# Changes to a minibinder against a bacterial BIG2 domain-containing protein

Target sequence: MRRIRLTALLLLVACDNPMTIPVAMSISISPAELSFTAIGQTASVIATVKDQNGAPMAAMIEWMTTDESVASISSEGPVSSITVTSAGTGTATIVASSHPVAVSAAVTVVQDSGATTTLPSADRG

Starting binder sequence: DEEIYYYLLEYIKKEGRKKRRYIIKYNDITYFFSIDENNYLYFTAATKDGKIIKSSERVPFLQ

Co-folded model of the target and the binder:
Amino acid sequence: MRRIRLTALLLLVACDNPMTIPVAMSISISPAELSFTAIGQTASVIATVKDQNGAPMAAMIEWMTTDESVASISSEGPVSSITVTSAGTGTATIVASSHPVAVSAAVTVVQDSGATTTLPSADRG
Amino acid sequence: DEEIYYYLLEYIKKEGRKKRRYIIKYNDITYFFSIDENNYLYFTAATKDGKIIKSSERVPFLQ
Repeated sequence: MRRIRLTALLLLVACDNPMTIPVAMSISISPAELSFTAIGQTASVIATVKDQNGAPMAAMIEWMTTDESVASISSEGPVSSITVTSAGTGTATIVASSHPVAVSAAVTVVQDSGATTTLPSADRG
Repeated sequence: DEEIYYYLLEYIKKEGRKKRRYIIKYNDITYFFSIDENNYLYFTAATKDGKIIKSSERVPFLQ
């Protein structure tokens, strides 16, 4: 009893508690929609993981694209922010995952026909 | 279904295990496979229009 001082009791109180270990419960993505009007445009996308208490937490985030020929990504992770580049016309989905939670952003790429620089029928061609 | 794991294993058998990530497209679904540092395999599946349709369990990769 005298060998177990107040310090030993404090260590027991400071022992790991499973309820205090952050667990990824949800993931959000911002923005959730990307609309590009030309190939070669870029936008930043950020994912945030929240724990069981709704607090932001550090997590390794995996980044994926369903179609790299439409929307390419600057990194597959483990970063919380990436750059998305419009690589071709069409649609694609960017997925951010801290497995097993995942979220997506929809990407649409159109190629405007140079509406700011080209006059259709008034131009020489 | 477990058909997608068969396609992954067949791909790895051909190309060798050079990466921790593999992308397999099947029936307009994209499967993003990952193998973690503990050799556990998992995937996330998404449609082209932005729907996350599955996040698999982590299973030991015994290749």

All structures and effects on binding described here are computed, not measured.

## Step 1: I52→M

What happens when methionine replaces isoleucine at binder loop position 52?

Prediction: The change is strongly disfavored by the calculation. I52 rests against target V95, A102 and V103, whereas the methionine variant cannot be placed reliably on the target. This nonpolar patch may suit a compact, branched side chain better than a long, flexible one.

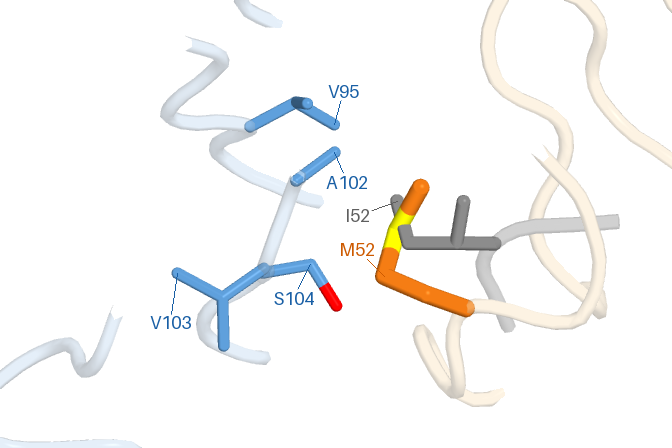
I52→M near target V95, A102, V103 and S104, with the old side chain gray, the new one orange and target residues blue. Dashes in these pictures mark polar contacts in a single prediction; a bond that most other predictions lack is treated as absent in the text.

## Step 2: K48→G

How does the binder fare with glycine at loop position 48?

Prediction: Predicted binding is reduced. K48 only grazes target T93, yet with glycine the binding arrangement becomes uncertain. So little contact is at stake that added loop flexibility is a more plausible cause.

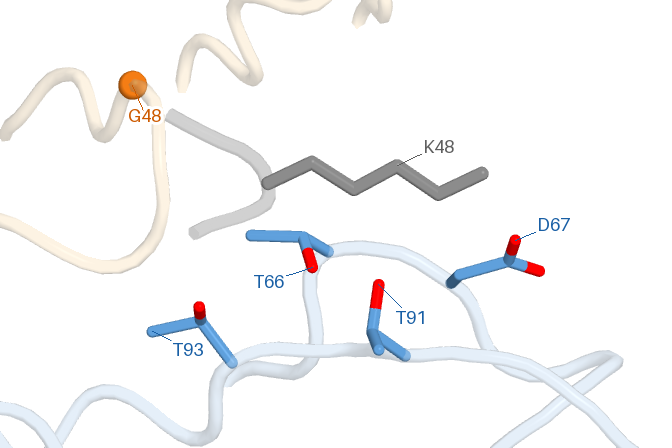
K48→G, with the variant overlaid on the earlier design, near target T66, D67, T91 and T93.

## Step 3: Y42→F

What follows from removing the hydroxyl of Y42, in the binder's third strand?

Prediction: Predicted affinity falls. Y42 hydrogen-bonds to target E62 and lies against both E62 and H99. Phenylalanine keeps the ring but cannot make that bond, and no dependable complex emerges, suggesting that the hydroxyl matters.

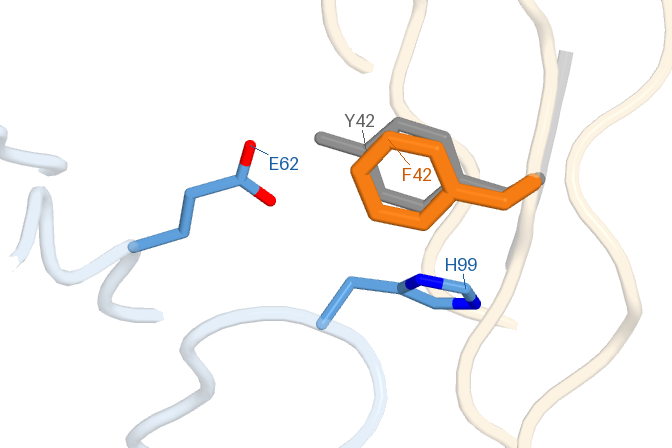
Y42→F beside target E62 and H99.

## Step 4: K48→N

What does asparagine do at binder loop position 48?

Prediction: Predicted binding is improved. Where lysine merely brushes target T93, N48 hydrogen-bonds to target T66 and, through its backbone, to T93. Binder R21 also gains a salt bridge with target E76. A short polar side chain seems well matched to these threonines. K48→N enters the baseline, the best design so far, on which each next step is built.

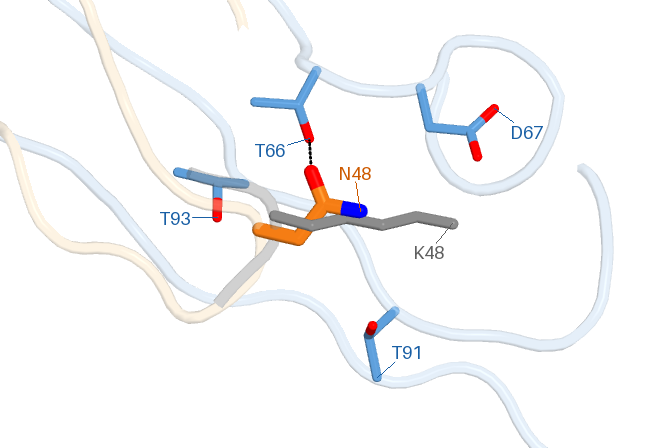
K48→N near target T66, D67, T91 and T93.

## Step 5: F32→L

How does leucine compare with phenylalanine in the binder's second strand?

Prediction: The calculation favors leucine. F32 touches target M64, T65, T66 and V95, while L32 keeps M64 and V95. The backbone of binder N48 trades its bond to target T93 for bonds to T91 and A92. Binder Y42 stops packing against target E62, and binder S55 loses its bond to the backbone of target P100. The smaller nonpolar side chain may let the binder settle differently. F32→L joins the baseline.

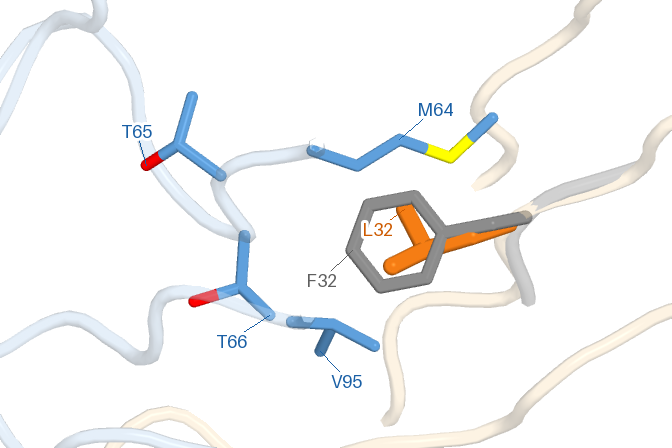
F32→L near target M64, T65, T66 and V95.

## Step 6: T44→P

What is the effect of proline at position 44, in the binder's third strand?

Prediction: Predicted affinity falls sharply. T44 makes only light contact with target V95 and A102, but the proline variant has no well-defined placement. Proline lacks a backbone NH and restricts backbone angles, so it probably distorts the strand.

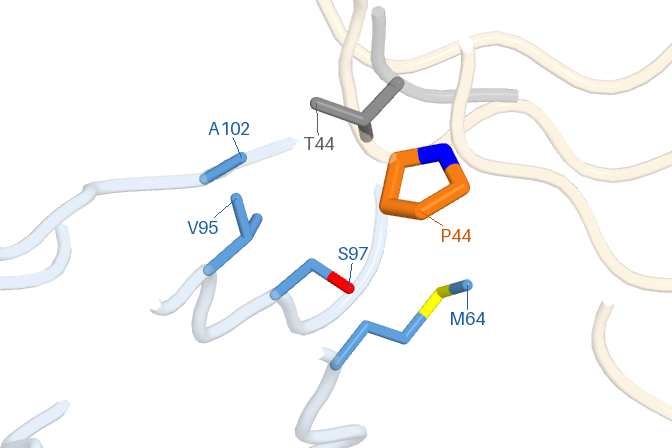
T44→P near target M64, V95, S97 and A102.

## Step 7: T47→I

How does isoleucine perform at binder loop position 47?

Prediction: Predicted binding is greatly reduced. The backbone of T47 hydrogen-bonds to target T93, and with isoleucine the model finds no convincing complex. Both side chains are branched, so the extra bulk or missing hydroxyl may unsettle the loop.

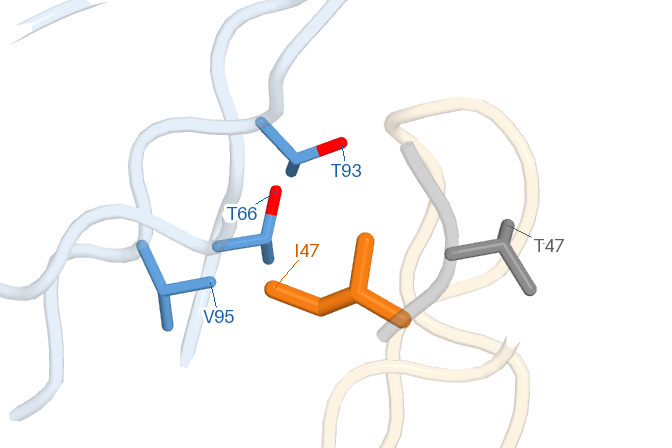
T47→I, with the variant overlaid on the earlier design, near target T66, T93 and V95.

## Step 8: R58→F

What happens with an aromatic ring in place of binder loop residue R58?

Prediction: The calculation strongly disfavors it. R58 leans on target H99, whereas F58 makes no consistent contact. Binder N48 also loses its hydrogen bonds to target T66, T91 and A92. Arginine's flexible reach may suit H99, though the local contacts do not explain the losses in the other loop.

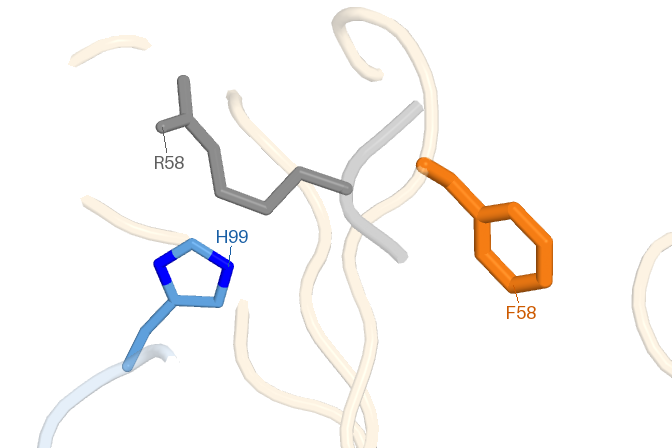
R58→F beside target H99.

## Step 9: R21→Y

How does tyrosine compare with arginine in the binder's first strand?

Prediction: Predicted affinity drops steeply. R21 touches target E62, M64 and E76, hydrogen-bonds to the backbones of W63 and E76, and forms a salt bridge with E76. Y21 only touches and hydrogen-bonds to E62. Binder I23 gains contact with target M64, but the backbone of binder N48 lets go of target T91 and A92. In this baseline, tyrosine appears unable to replace arginine's network.

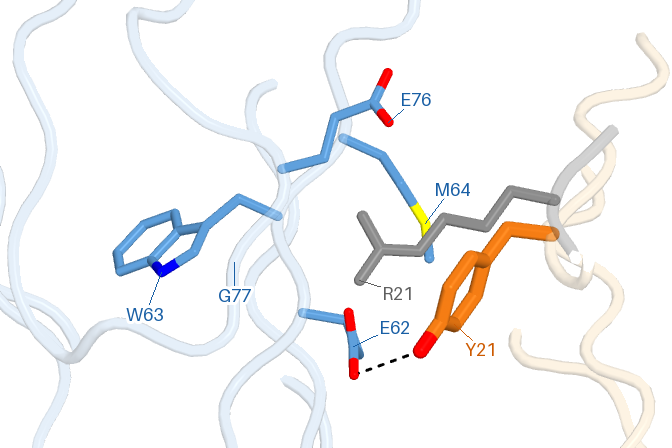
R21→Y near target E62, W63, M64, E76 and G77.

## Step 10: I23→V/T30→S

What comes of trimming side chains in the binder's first and second strands together?

Prediction: The pair is favored by the calculation. I23 skims target T65, and V23 lightly touches M64, T65 and T66. S30 lies against target T66, as threonine does. Binder L32 regains target T66, while binder I52 loses target V95. Less bulk may allow a closer fit, but neither change can be credited alone. Both enter the baseline.

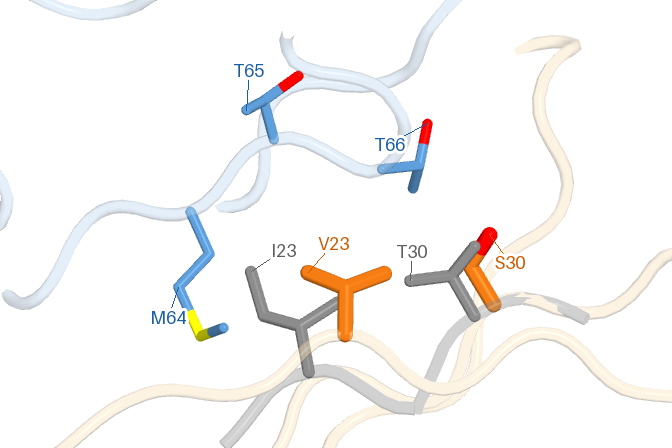
I23→V/T30→S near target M64, T65 and T66.

## Step 11: T47→I

What does isoleucine at binder loop position 47 do in the updated baseline?

Prediction: Predicted binding is again much reduced. I47 presses against target T66, T93 and V95, but the backbone bond to T93 disappears. Binder S56 gains a hydrogen bond to target H99. Meanwhile, binder R21 loses its salt bridge with target E76, binder T44 its contact with V95, and binder N48 its bond to T66. Added nonpolar contact apparently cannot make up for the disturbed polar interactions.

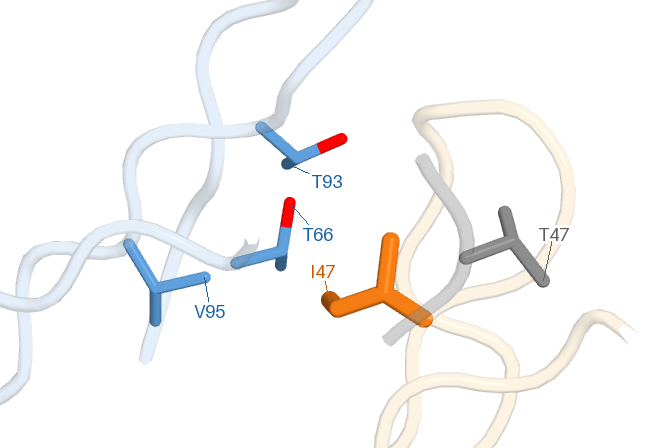
T47→I near target T66, T93 and V95.

## Step 12: L62→P

What does proline do in the loop at the binder's C-terminus?

Prediction: Predicted affinity falls. Neither L62 nor P62 stays in contact with the target, so the contacts offer no explanation. An effect on the binder's own conformation is possible.

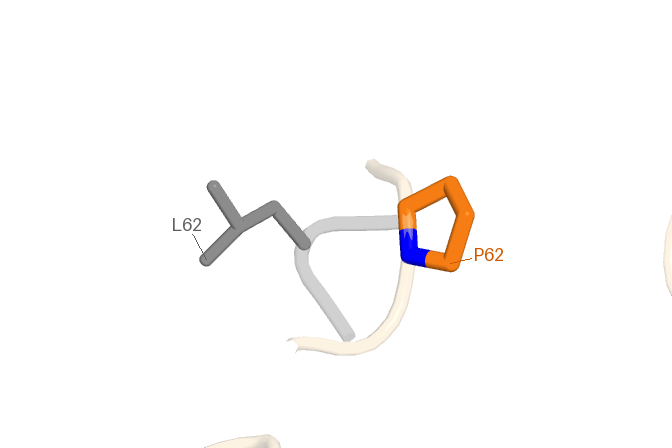
L62→P, with the old binder overlaid on the new complex and no target residue near enough to draw.

## Step 13: S34→R/S56→G

How does the binder fare with arginine in its second strand and glycine at loop position 56?

Prediction: The combination is heavily disfavored by the calculation. S34 hydrogen-bonds to target E62, while R34 lies against it and forms a salt bridge. G56 keeps serine's backbone bond to target H99. Binder V23 and S30 now pack against target M64, and binder T44 bonds to S97. However, binder R21 loses M64, and binder L32 loses T66 and V95. This step alone cannot show which change is responsible.

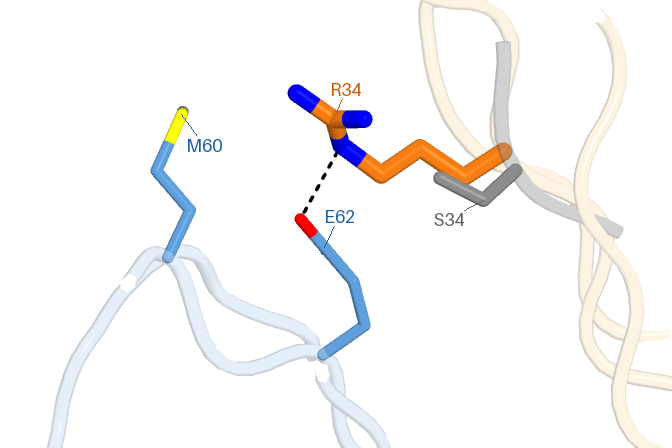
S34→R near target M60 and E62, with the old binder overlaid on the new complex.

## Step 14: S56→G

What does glycine at binder position 56 do by itself?

Prediction: Predicted binding is greatly reduced. The backbone bond to target H99 survives, but binder L32 again loses target T66 and V95, and binder K25 loses a salt bridge with target D67. Binder V23 and S30 settle against target M64, and S30 bonds to the backbone of T66. Glycine may loosen the loop and shift the binder, and it is enough to account for the previous result.

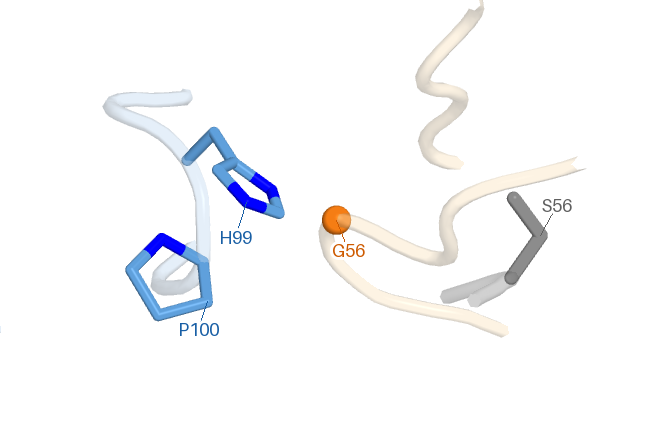
S56→G near target H99 and P100, with the old binder overlaid on the new complex.

## Step 15: S34→R

What does arginine at binder position 34 do by itself?

Prediction: Predicted binding is essentially unchanged. Serine's hydrogen bond to target E62 gives way to packing and a salt bridge with the same residue. Either polar partner seems to satisfy this carboxylate. The baseline keeps S34.

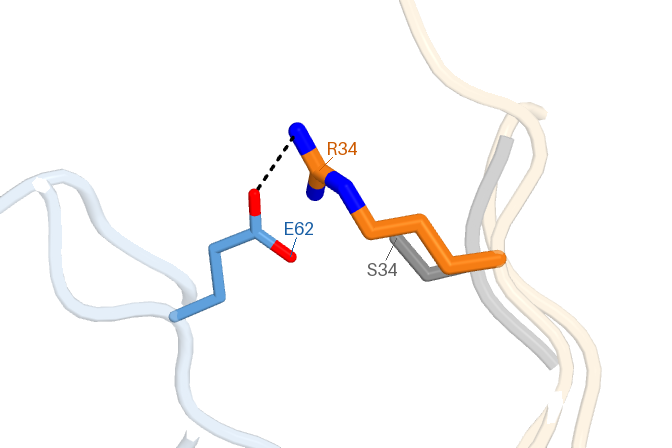
S34→R beside target E62.

## Step 16: N48→D/S55→Q

What follows from aspartate at binder loop position 48 together with glutamine in the fourth strand?

Prediction: Predicted affinity rises. D48 keeps asparagine's hydrogen bonds to target T66, T91 and A92 and adds one from its backbone to T93, though it no longer packs against A92. It also sits near the like-charged target D67, which loses its salt bridge with binder K25.

S55 hardly reaches target A102, whereas the longer Q55 hydrogen-bonds to S97 and rests against H99 and P100. Binder Y42 regains packing with target E62, as does binder I52 with target V95. These gains may outweigh the charge repulsion, but the two changes are not tested separately. Both join the baseline.

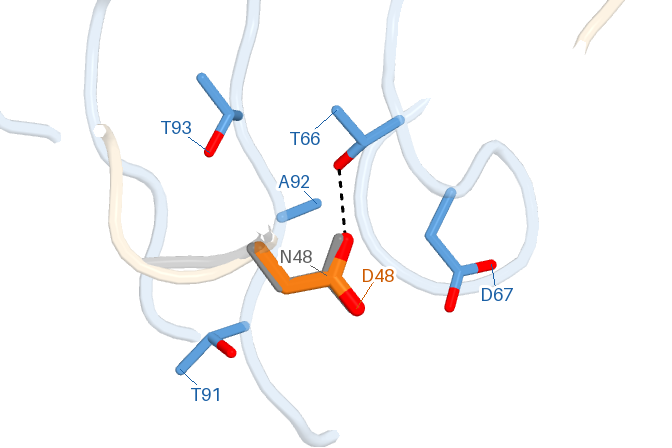
N48→D near target T66, D67, T91, A92 and T93.

## Step 17: R21→Y

How does tyrosine at binder position 21 compare with arginine in this baseline?

Prediction: Predicted binding stays about the same. R21 touches target E62, M64 and E76, with a salt bridge to E62. Y21 keeps M64 and E76 and hydrogen-bonds to the backbone of T65. Binder R20 gains contact with target E76 and binder Y42 bonds to S97, while binder Q55 loses P100. Unlike in step 9, the position 48 loop keeps its bonds, so tyrosine's cost seems to depend on the surrounding design. The baseline keeps R21.

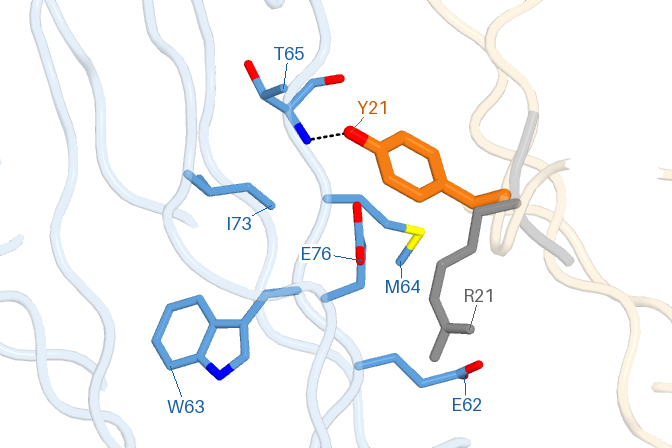
R21→Y near target E62, W63, M64, T65, I73 and E76.

## The final design

The best design is the one from step 16, carrying I23→V/T30→S/F32→L/K48→D/S55→Q. Its predicted binding is greatly improved over the start, and its interface is modelled with confidence.

Final binder sequence: DEEIYYYLLEYIKKEGRKKRRYVIKYNDISYLFSIDENNYLYFTAATDDGKIIKQSERVPFLQ

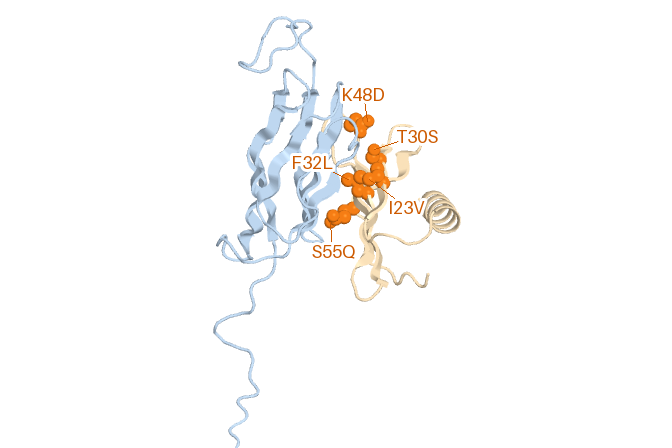
The whole final complex, with the target pale blue, the binder pale orange and side chains that differ from the start as orange spheres.

## What this target wants from a binder

On the target's strands, the predictions favor moderately sized nonpolar side chains: binder L32 over M64, T66 and V95, and binder I52 over V95, A102, V103 and S104. Small residues at binder positions 23 and 30 are favored as a pair.

Around these, they favor polar partners. Target E62 is met by the hydroxyl of binder Y42, serine or arginine at 34, and R21, the more dependable residue at its position. Target T66 and T91 to T93 suit a binder loop with T47 and a short hydrogen-bonding side chain at 48, either asparagine or, alongside Q55, aspartate. Binder Q55, S56 and R58 cover target S97, H99 and P100.

The predictions argue against glycine at binder positions 48 and 56, proline at 44 and 62, phenylalanine at 42 and 58, isoleucine at 47 and methionine at 52.